Mutating a minibinder against an AsnC family regulator

The target, an AsnC family transcriptional regulator from Candidatus Woesearchaeota (possibly just one domain of it): MTAAMHWGDPLISAFVLIAVRAGREKKVLNEIQGVKGIEFVNELYGEWDLIAKLEGEQLEAIDHIISDDIRTNPDVKLTSTMIVAR

The starting binder, 92 residues long: SSEETLEEIAEALKNKDFAALADIPAMKVLDSAPPEVKKEILEKFKEAVEEADEEALEELEATDDDGNEMSPKDFLFSIYDSIKAELEKEQQ

Predicted complex (target, then binder):
């Protein structure tokens, strides 16, 4: 849409599915939900324990959050990321 | 409002517009919605993912921990499965 393309703040969105060590779901959620660039974190049930929505002006900002603020957490076992390329 | 957000979710799912869906605060609204509404939206989400073709998914790029490309469809089904499991737990 022409108006949407013109509004000049092209944020990149990403969703990250996060598997954590058993019993650490709430702890990890609390540790990462305040990170700049993470819009929200919610608990899930099943194979994945948390889902986070990230926003950044560049793909590198998204990658930085994942590597430095999520995957460095010792209770995070696995992540999977989906980037929305708009 | 929550009602306007639910309408936006339904429209995005009808159009299989997953990029538009990502711009909606869907998780927040669904988290507070009645179980019947969650179930309806979840079924529409599943149908949209099942029916999605390459054009519908072209704005999505998914990767695993190794940085390999993975199917955006598989990513979306993982979200569906997790929300479905949570809904079933709430209804017990």
């Amino acid at each position: 849409m022409t108006a949407a393309m013109h509004w000049g703040d092209p944020l990149i969105s990403a969703f990250v599915l996060i598997a954590v060590r058993a019993g650490r779901e709430k702890k990890v959620l609390n540790e990462i939900q305040g990170v700049k660039g993470i819009e929200f974190v919610n608990e899930l049930y099943g194979e994945w324990d948390l889902i986070a929505k990230l926003e950044g002006e560049q793909l590198e900002a998204i990658d930085h959050i994942i590597s430095d603020d999520i995957r460095t957490n010792p209770d995070v076992k696995l992540t999977s990321t989906m980037i929305v390329a708009r | 409002s929550s009602e306007e957000t639910l309408e936006e979710i339904a429209e995005a799912l009808k159009n299989k517009d997953f990029a538009a869906l990502a711009d909606i605060p869907a998780m927040k609204v669904l988290d507070s919605a009645p179980p019947e509404v969650k179930k309806e939206i979840l079924e529409k989400f599943k149908e949209a993912v099942e029916e999605a073709d390459e054009e519908a998914l072209e704005e999505l790029e998914a990767t695993d921990d190794d940085g390999n490309e993975m199917s955006p469809k598989d990513f979306l089904f993982s979200i569906y499965d997790s929300i479905k499991a949570e809904l079933e737990k709430e209804q017990q």

The site lies on the target's strands and neighbouring loops. The binder's strand, residues 60 to 63, pairs with the target strand around Thr81 and Ile83. The binder's last helix lies across target Phe15, Leu17 and Met82 and reaches Leu44 and Tyr45, while its second and third helices touch the target nearby.

All structures and binding outcomes here are computed, not measured. Each mutant is made from the reference, the best design so far, and compared with it. Swaps are always in the binder, and the residues they contact are the target's.

1. A22W and A62I enlarge two alanines. Binder Ala22 rests on target Phe15 and makes a backbone hydrogen bond to Lys53, while binder Ala62 rests on Met82. The mutant is predicted to bind the target worse, and the reference stands. No reliable pose emerges. Crowding is plausible, but either swap could be responsible.

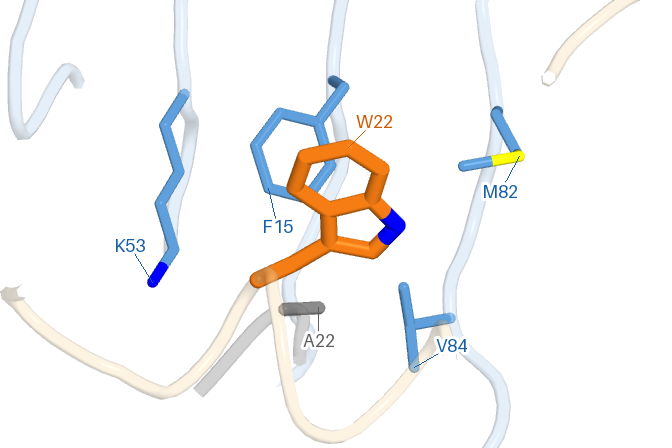
A22W, overlaid on the earlier pose, near target Phe15, Lys53, Met82 and Val84; close-ups show old side chains gray, new ones orange and target residues blue. Dashes in these pictures mark polar contacts in a single prediction; some don't hold up in repeat predictions, and the text doesn't count them.

2. E59A removes a salt bridge to target Arg86 from a residue whose backbone pairs with Ala85, and A62E puts a charge where alanine touches Met82. Bearing these swaps, the binder is expected to bind less strongly, so neither is kept. Its placement is again uncertain. The lost charge pair or a carboxylate against methionine could each be costly.

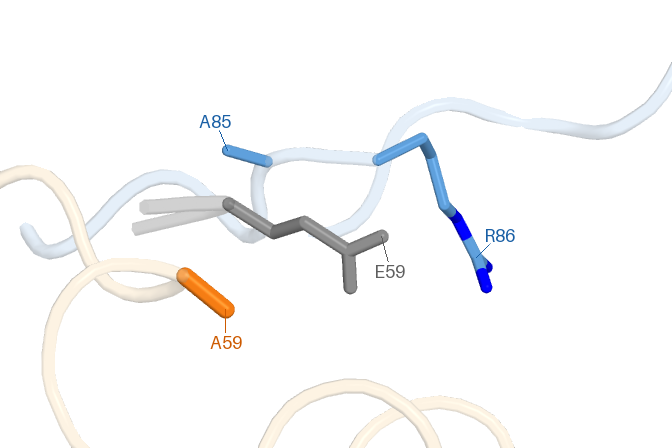
E59A beside target Ala85 and Arg86.

3. E86R and K89R sit in the last helix, where binder Glu86 grazes target Tyr45 and Lys89 lies against it. Carrying both, the binder is predicted to bind far better and becomes the reference. Binder Arg86 hydrogen-bonds to the backbone of target Glu43, and Arg89 both touches and hydrogen-bonds to Tyr45. Arginine's reach and hydrogen-bond donors probably suit this acidic stretch, though the two swaps share the credit.

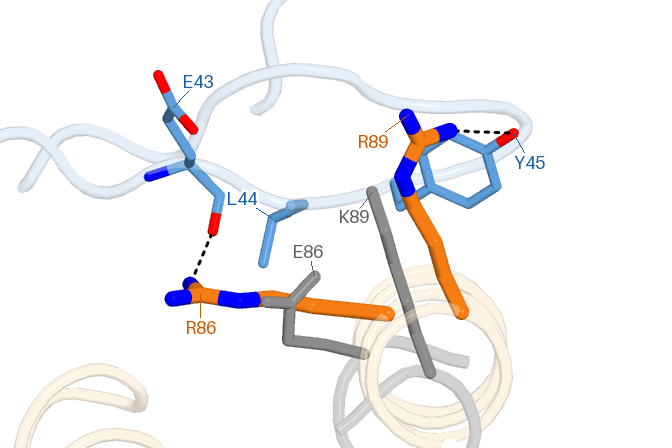
E86R and K89R with target Glu43, Leu44 and Tyr45.

4. F75I replaces a ring that contacts target Phe15, Leu17, Ser80, Thr81 and Met82, and R89K replaces the arginine bonded to Tyr45. The mutant binds far worse in the prediction and is dropped. There is no trustworthy pose to inspect. Isoleucine branches close to the backbone and may fit this helical position poorly, but it is not tested alone.

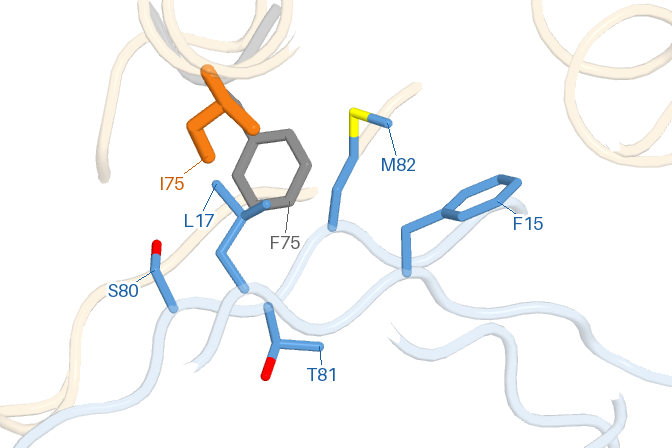
F75I among target Phe15, Leu17, Ser80, Thr81 and Met82.

5. D23E lengthens a side chain that forms a salt bridge with target Arg86, and L30I changes one with no lasting target contact. With these swaps, predicted binding is much weaker, and the reference stays. Binder Glu23 loses the bridge and only brushes Ser13 and Lys53, while Ile30 remains off the interface. The same charge at a different reach may miss its partner, or Ile30 may disturb its helix.

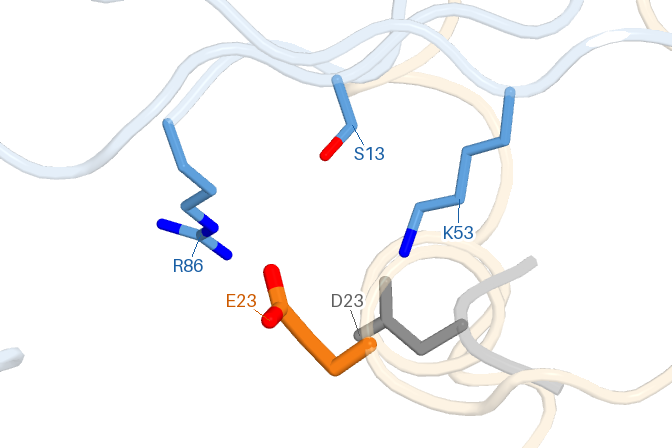
D23E with target Ser13, Lys53 and Arg86.

6. A22S adds a hydroxyl next to target Phe15, and L76F puts a ring where leucine meets Met82. Carrying these, the binder is expected to bind far worse than the reference, and both are discarded. Each new residue keeps the same partner, although binder Ala85 loses touch with target Tyr45. The contacts hardly explain so large a drop.

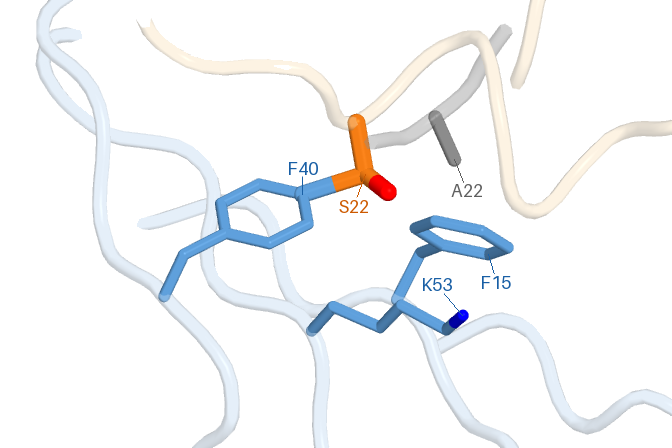
A22S near target Phe15, Phe40 and Lys53, with the old binder overlaid on the new pose.

7. F75Y adds a hydroxyl to the ring lying among target Phe15, Leu17 and Met82. S82L enlarges a serine that touches Leu44 and pairs its backbone with Tyr45. The mutant is predicted to bind far worse and is set aside. Binder Tyr75 hydrogen-bonds to the target backbone at Phe15, Leu17 and Ser80. Binder Leu82 reaches Leu17, Leu44, Gly46 and Trp48 but loses the Tyr45 pairing, suggesting that its bulk holds the helix away from that loop.

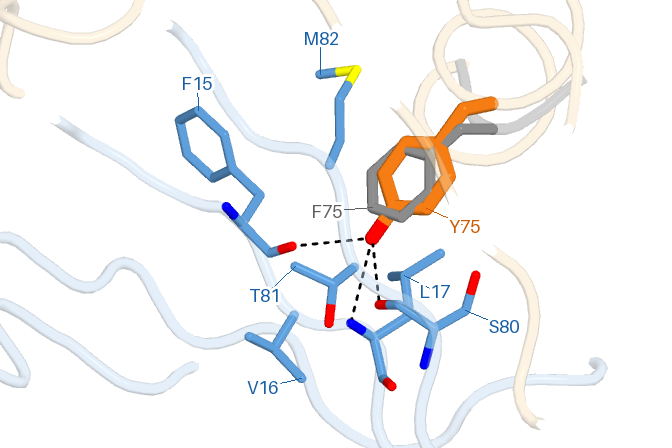
F75Y among target Phe15, Leu17, Ser80, Thr81 and Met82.

8. A19Y and A20V alter the second helix, where binder Ala19 rests on target Arg86 and Ala20 just skims it. Bearing both, the binder has much weaker computed binding, so the reference holds. Tyr19 reaches Phe15 and hydrogen-bonds to target Arg86, while Val20 makes no stable contact. These contacts do not account for the loss, though valine's low helix propensity might contribute.

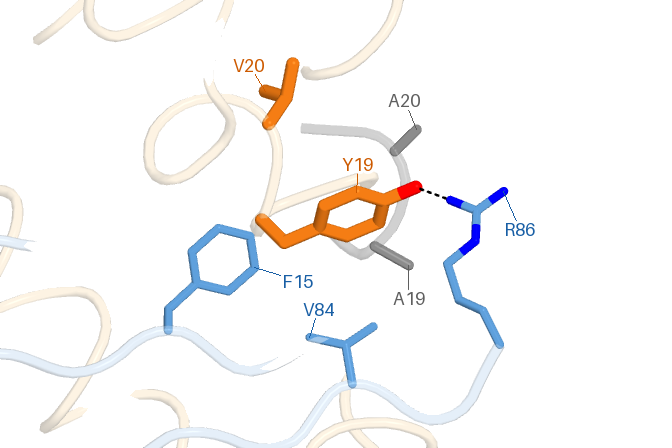
A19Y and A20V near target Phe15, Val84 and Arg86, with the old binder overlaid on the new pose.

9. T63F changes a strand residue whose backbone hydrogen-bonds to target Ser80 and Thr81. Carrying it, the binder is predicted to bind better and becomes the reference. Both backbone bonds survive, and the ring now lies against target Ile83. The gain probably comes from covering hydrophobic surface while keeping the strands paired.

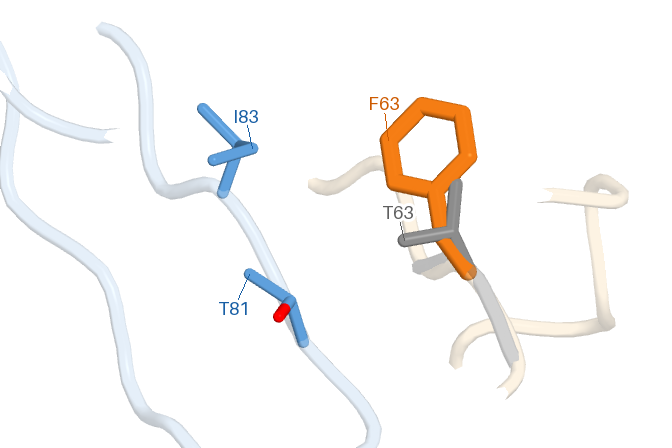
T63F with target Thr81 and Ile83.

10. F75Q puts a polar amide in place of the ring against target Phe15, Leu17 and Met82. The mutant is expected to bind worse and is not kept. Binder Gln75 still touches Leu17 and Met82, and it hydrogen-bonds to Ser80 and the Thr81 backbone. Those bonds probably fail to repay the cost of burying an amide in a greasy patch.

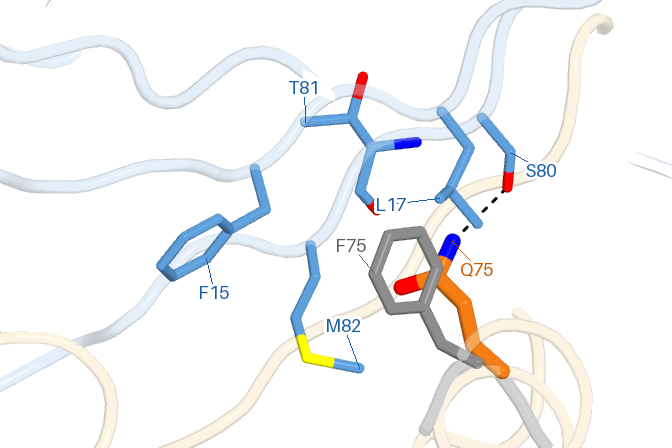
F75Q among target Phe15, Leu17, Ser80, Thr81 and Met82.

11. A26L enlarges a residue with no regular target contact, and F75L trims the ring over target Phe15, Leu17 and Met82. Bearing these swaps, the binder is predicted to bind more strongly and takes over as the reference. Binder Leu26 stays off the target, and Leu75 keeps only Leu17 and Met82. Elsewhere, binder Met27 moves from target Phe40 to Leu44, binder Ser78 bonds to Glu47, and binder Asp65 bonds to Arg71. A smaller hydrophobe may let the helices settle, or Leu26 may help within the binder.

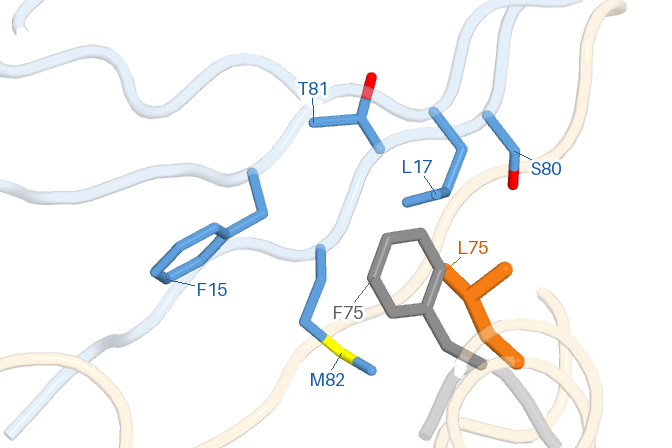
F75L among target Phe15, Leu17, Ser80, Thr81 and Met82.

12. L60E charges a strand residue lying on target Met82 and Val84, and S78L removes a hydroxyl bonded to Glu47 and Trp48. Carrying them, the binder is modelled as binding far worse, and the reference stays. The pose shifts: binder Glu60 loses steady contact, Leu78 meets Leu17 and Leu44, and the backbone bond from binder Glu59 to target Ala85 disappears. Each swap plausibly mismatches the polarity of its old partners.

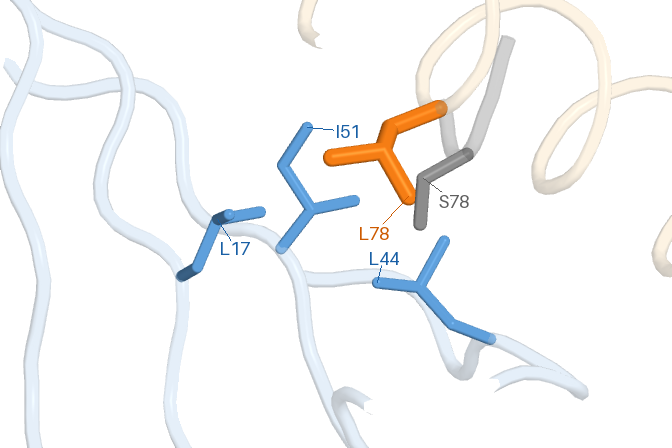
S78L near target Leu17, Leu44 and Ile51, with the old binder overlaid on the new pose.

13. E61I changes a strand residue paired through its backbone with target Ile83. The mutant is predicted to bind about as well, so the reference is retained. Binder Ile61 keeps the pairing and adds nothing, suggesting that the backbone does the work here.

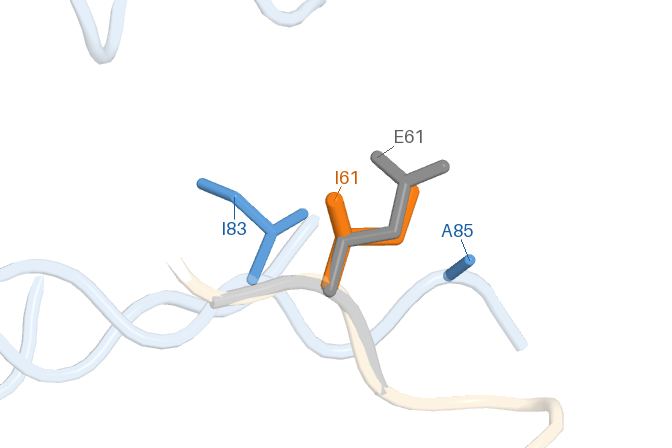
E61I with target Ile83 and Ala85.

14. M27T shortens a third-helix side chain lying on target Asn42 and Leu44. With this swap, the binder is expected to bind less strongly, and methionine stays. Binder Thr27 hydrogen-bonds to Asn42 but no longer reaches Leu44. The longer, flexible hydrophobe probably covers this surface better.

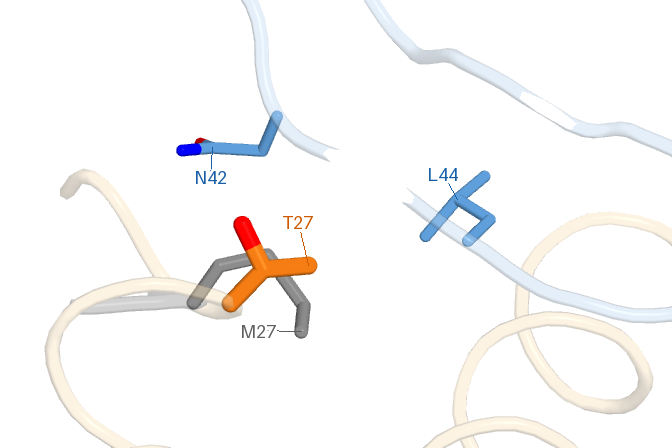
M27T with target Asn42 and Leu44.

15. E59D shortens the residue whose backbone pairs with target Ala85, and R89K changes the one resting on Tyr45. Carrying both, the binder is predicted to bind like the reference, which stays in place. Both contacts persist, and binder Asp59 also touches target Arg86. Lysine seems adequate here, which casts suspicion on F75I in mutant 4.

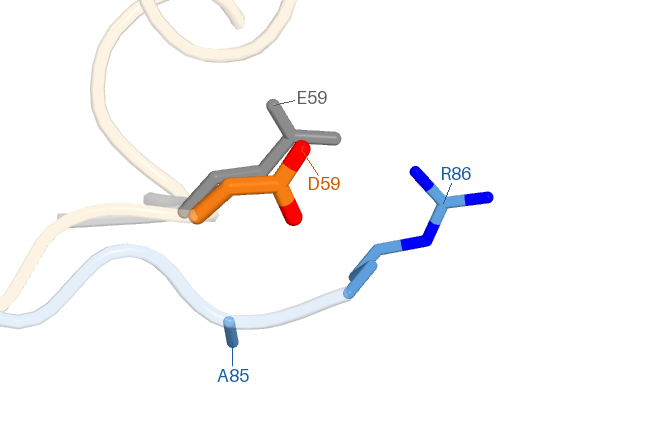
E59D with target Ala85 and Arg86.

16. L60M replaces the leucine on target Met82 and Val84. S82D replaces a serine that touches Leu44 and hydrogen-bonds to the backbone of Tyr45 and Trp48. The mutant's predicted binding is far worse, and it is dropped. Binder Met60 keeps both partners, whereas Asp82 bonds to the Glu47 and Trp48 backbone and loses Tyr45. A larger, charged group in this loop is the likelier cause.

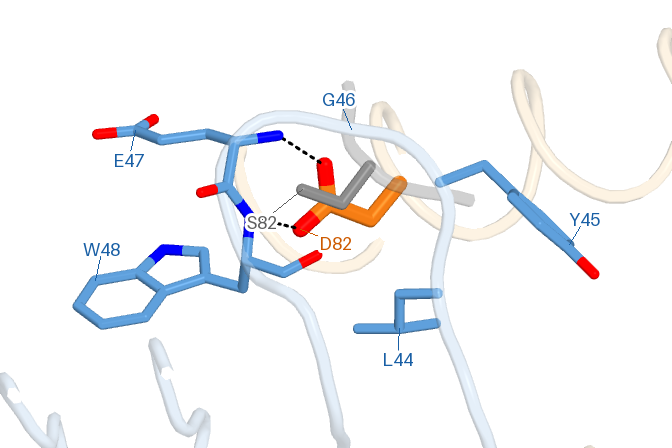
S82D against the target loop from Leu44 to Trp48.

17. S82M changes only that serine, with its bonds to the target's Tyr45 and Trp48 backbone. Bearing it, the binder is expected to bind much less strongly, so serine stays. Binder Met82 touches Leu17, Leu44 and Trp48, but the backbone bonds vanish, as does the bond from binder Ser78 to Trp48. The loop apparently needs something small enough to approach closely.

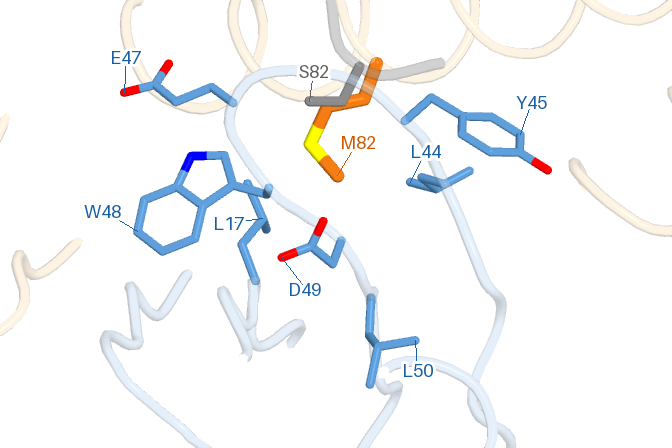
S82M near target Leu17, Leu44, Tyr45, Glu47 and Trp48.

18. M27Y and A85F add rings where binder Met27 lies on target Asn42 and Leu44, and binder Ala85 on Tyr45. Carrying them, the binder is predicted to bind far worse, leaving the reference unchanged. Tyr27 touches Phe40, Asn42 and Ile51 but loses Leu44, while Phe85 touches Tyr45 and Gly46. Either ring could hinder a close fit.

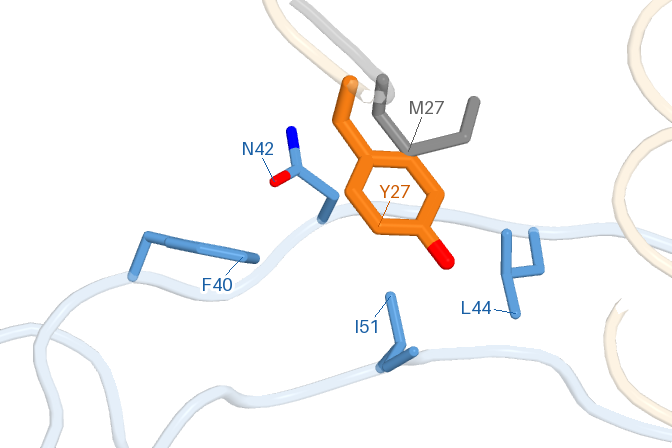
M27Y with target Phe40, Asn42, Leu44 and Ile51.

The best design is mutant 11, carrying A26L, T63F, F75L, E86R and K89R. It has a confidently modelled interface and is predicted to bind far better than the start: SSEETLEEIAEALKNKDFAALADIPLMKVLDSAPPEVKKEILEKFKEAVEEADEEALEELEAFDDDGNEMSPKDLLFSIYDSIKARLEREQQ

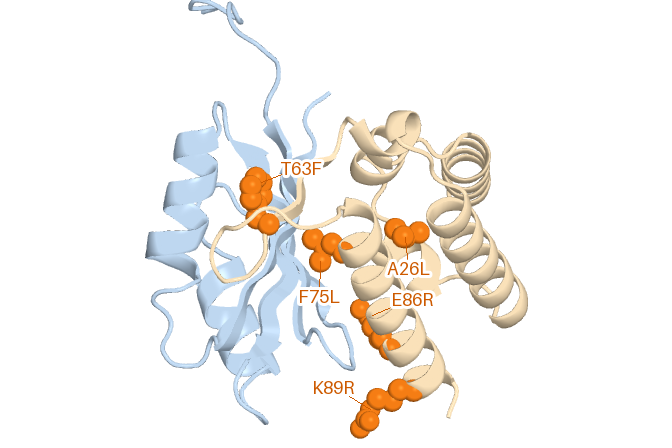
The final complex, with the target pale blue, the binder pale orange and the side chains that differ from the start as orange spheres.

The predictions favor a binder strand paired with the target's edge from Thr79 to Ala85. Binder position 60 suits a hydrophobe over target Met82 and Val84, and position 63 benefits from a ring on Ile83. Positions 59 and 61 appear to work mainly through their backbones.

Over target Leu17 and Met82, the predictions favor a hydrophobe at binder position 75, with leucine in the best design, rather than glutamine. Methionine at 27 spans target Asn42 and Leu44. The target loop from Leu44 to Trp48 favors small hydrogen-bonding residues: serine at 82 and, less certainly, at 78. Beside target Glu43 and Tyr45, the favored pairing is arginine at 86 with arginine or lysine at 89.

The clearest thing to avoid is bulk at binder position 82. Charge at 60, replacement of the alanines at 22 and 62, and rings at 19, 27, 76 or 85 also accompany weaker predicted binding, though only in double swaps. Extra contacts alone are a poor guide, since several mutants gain them and still fare worse.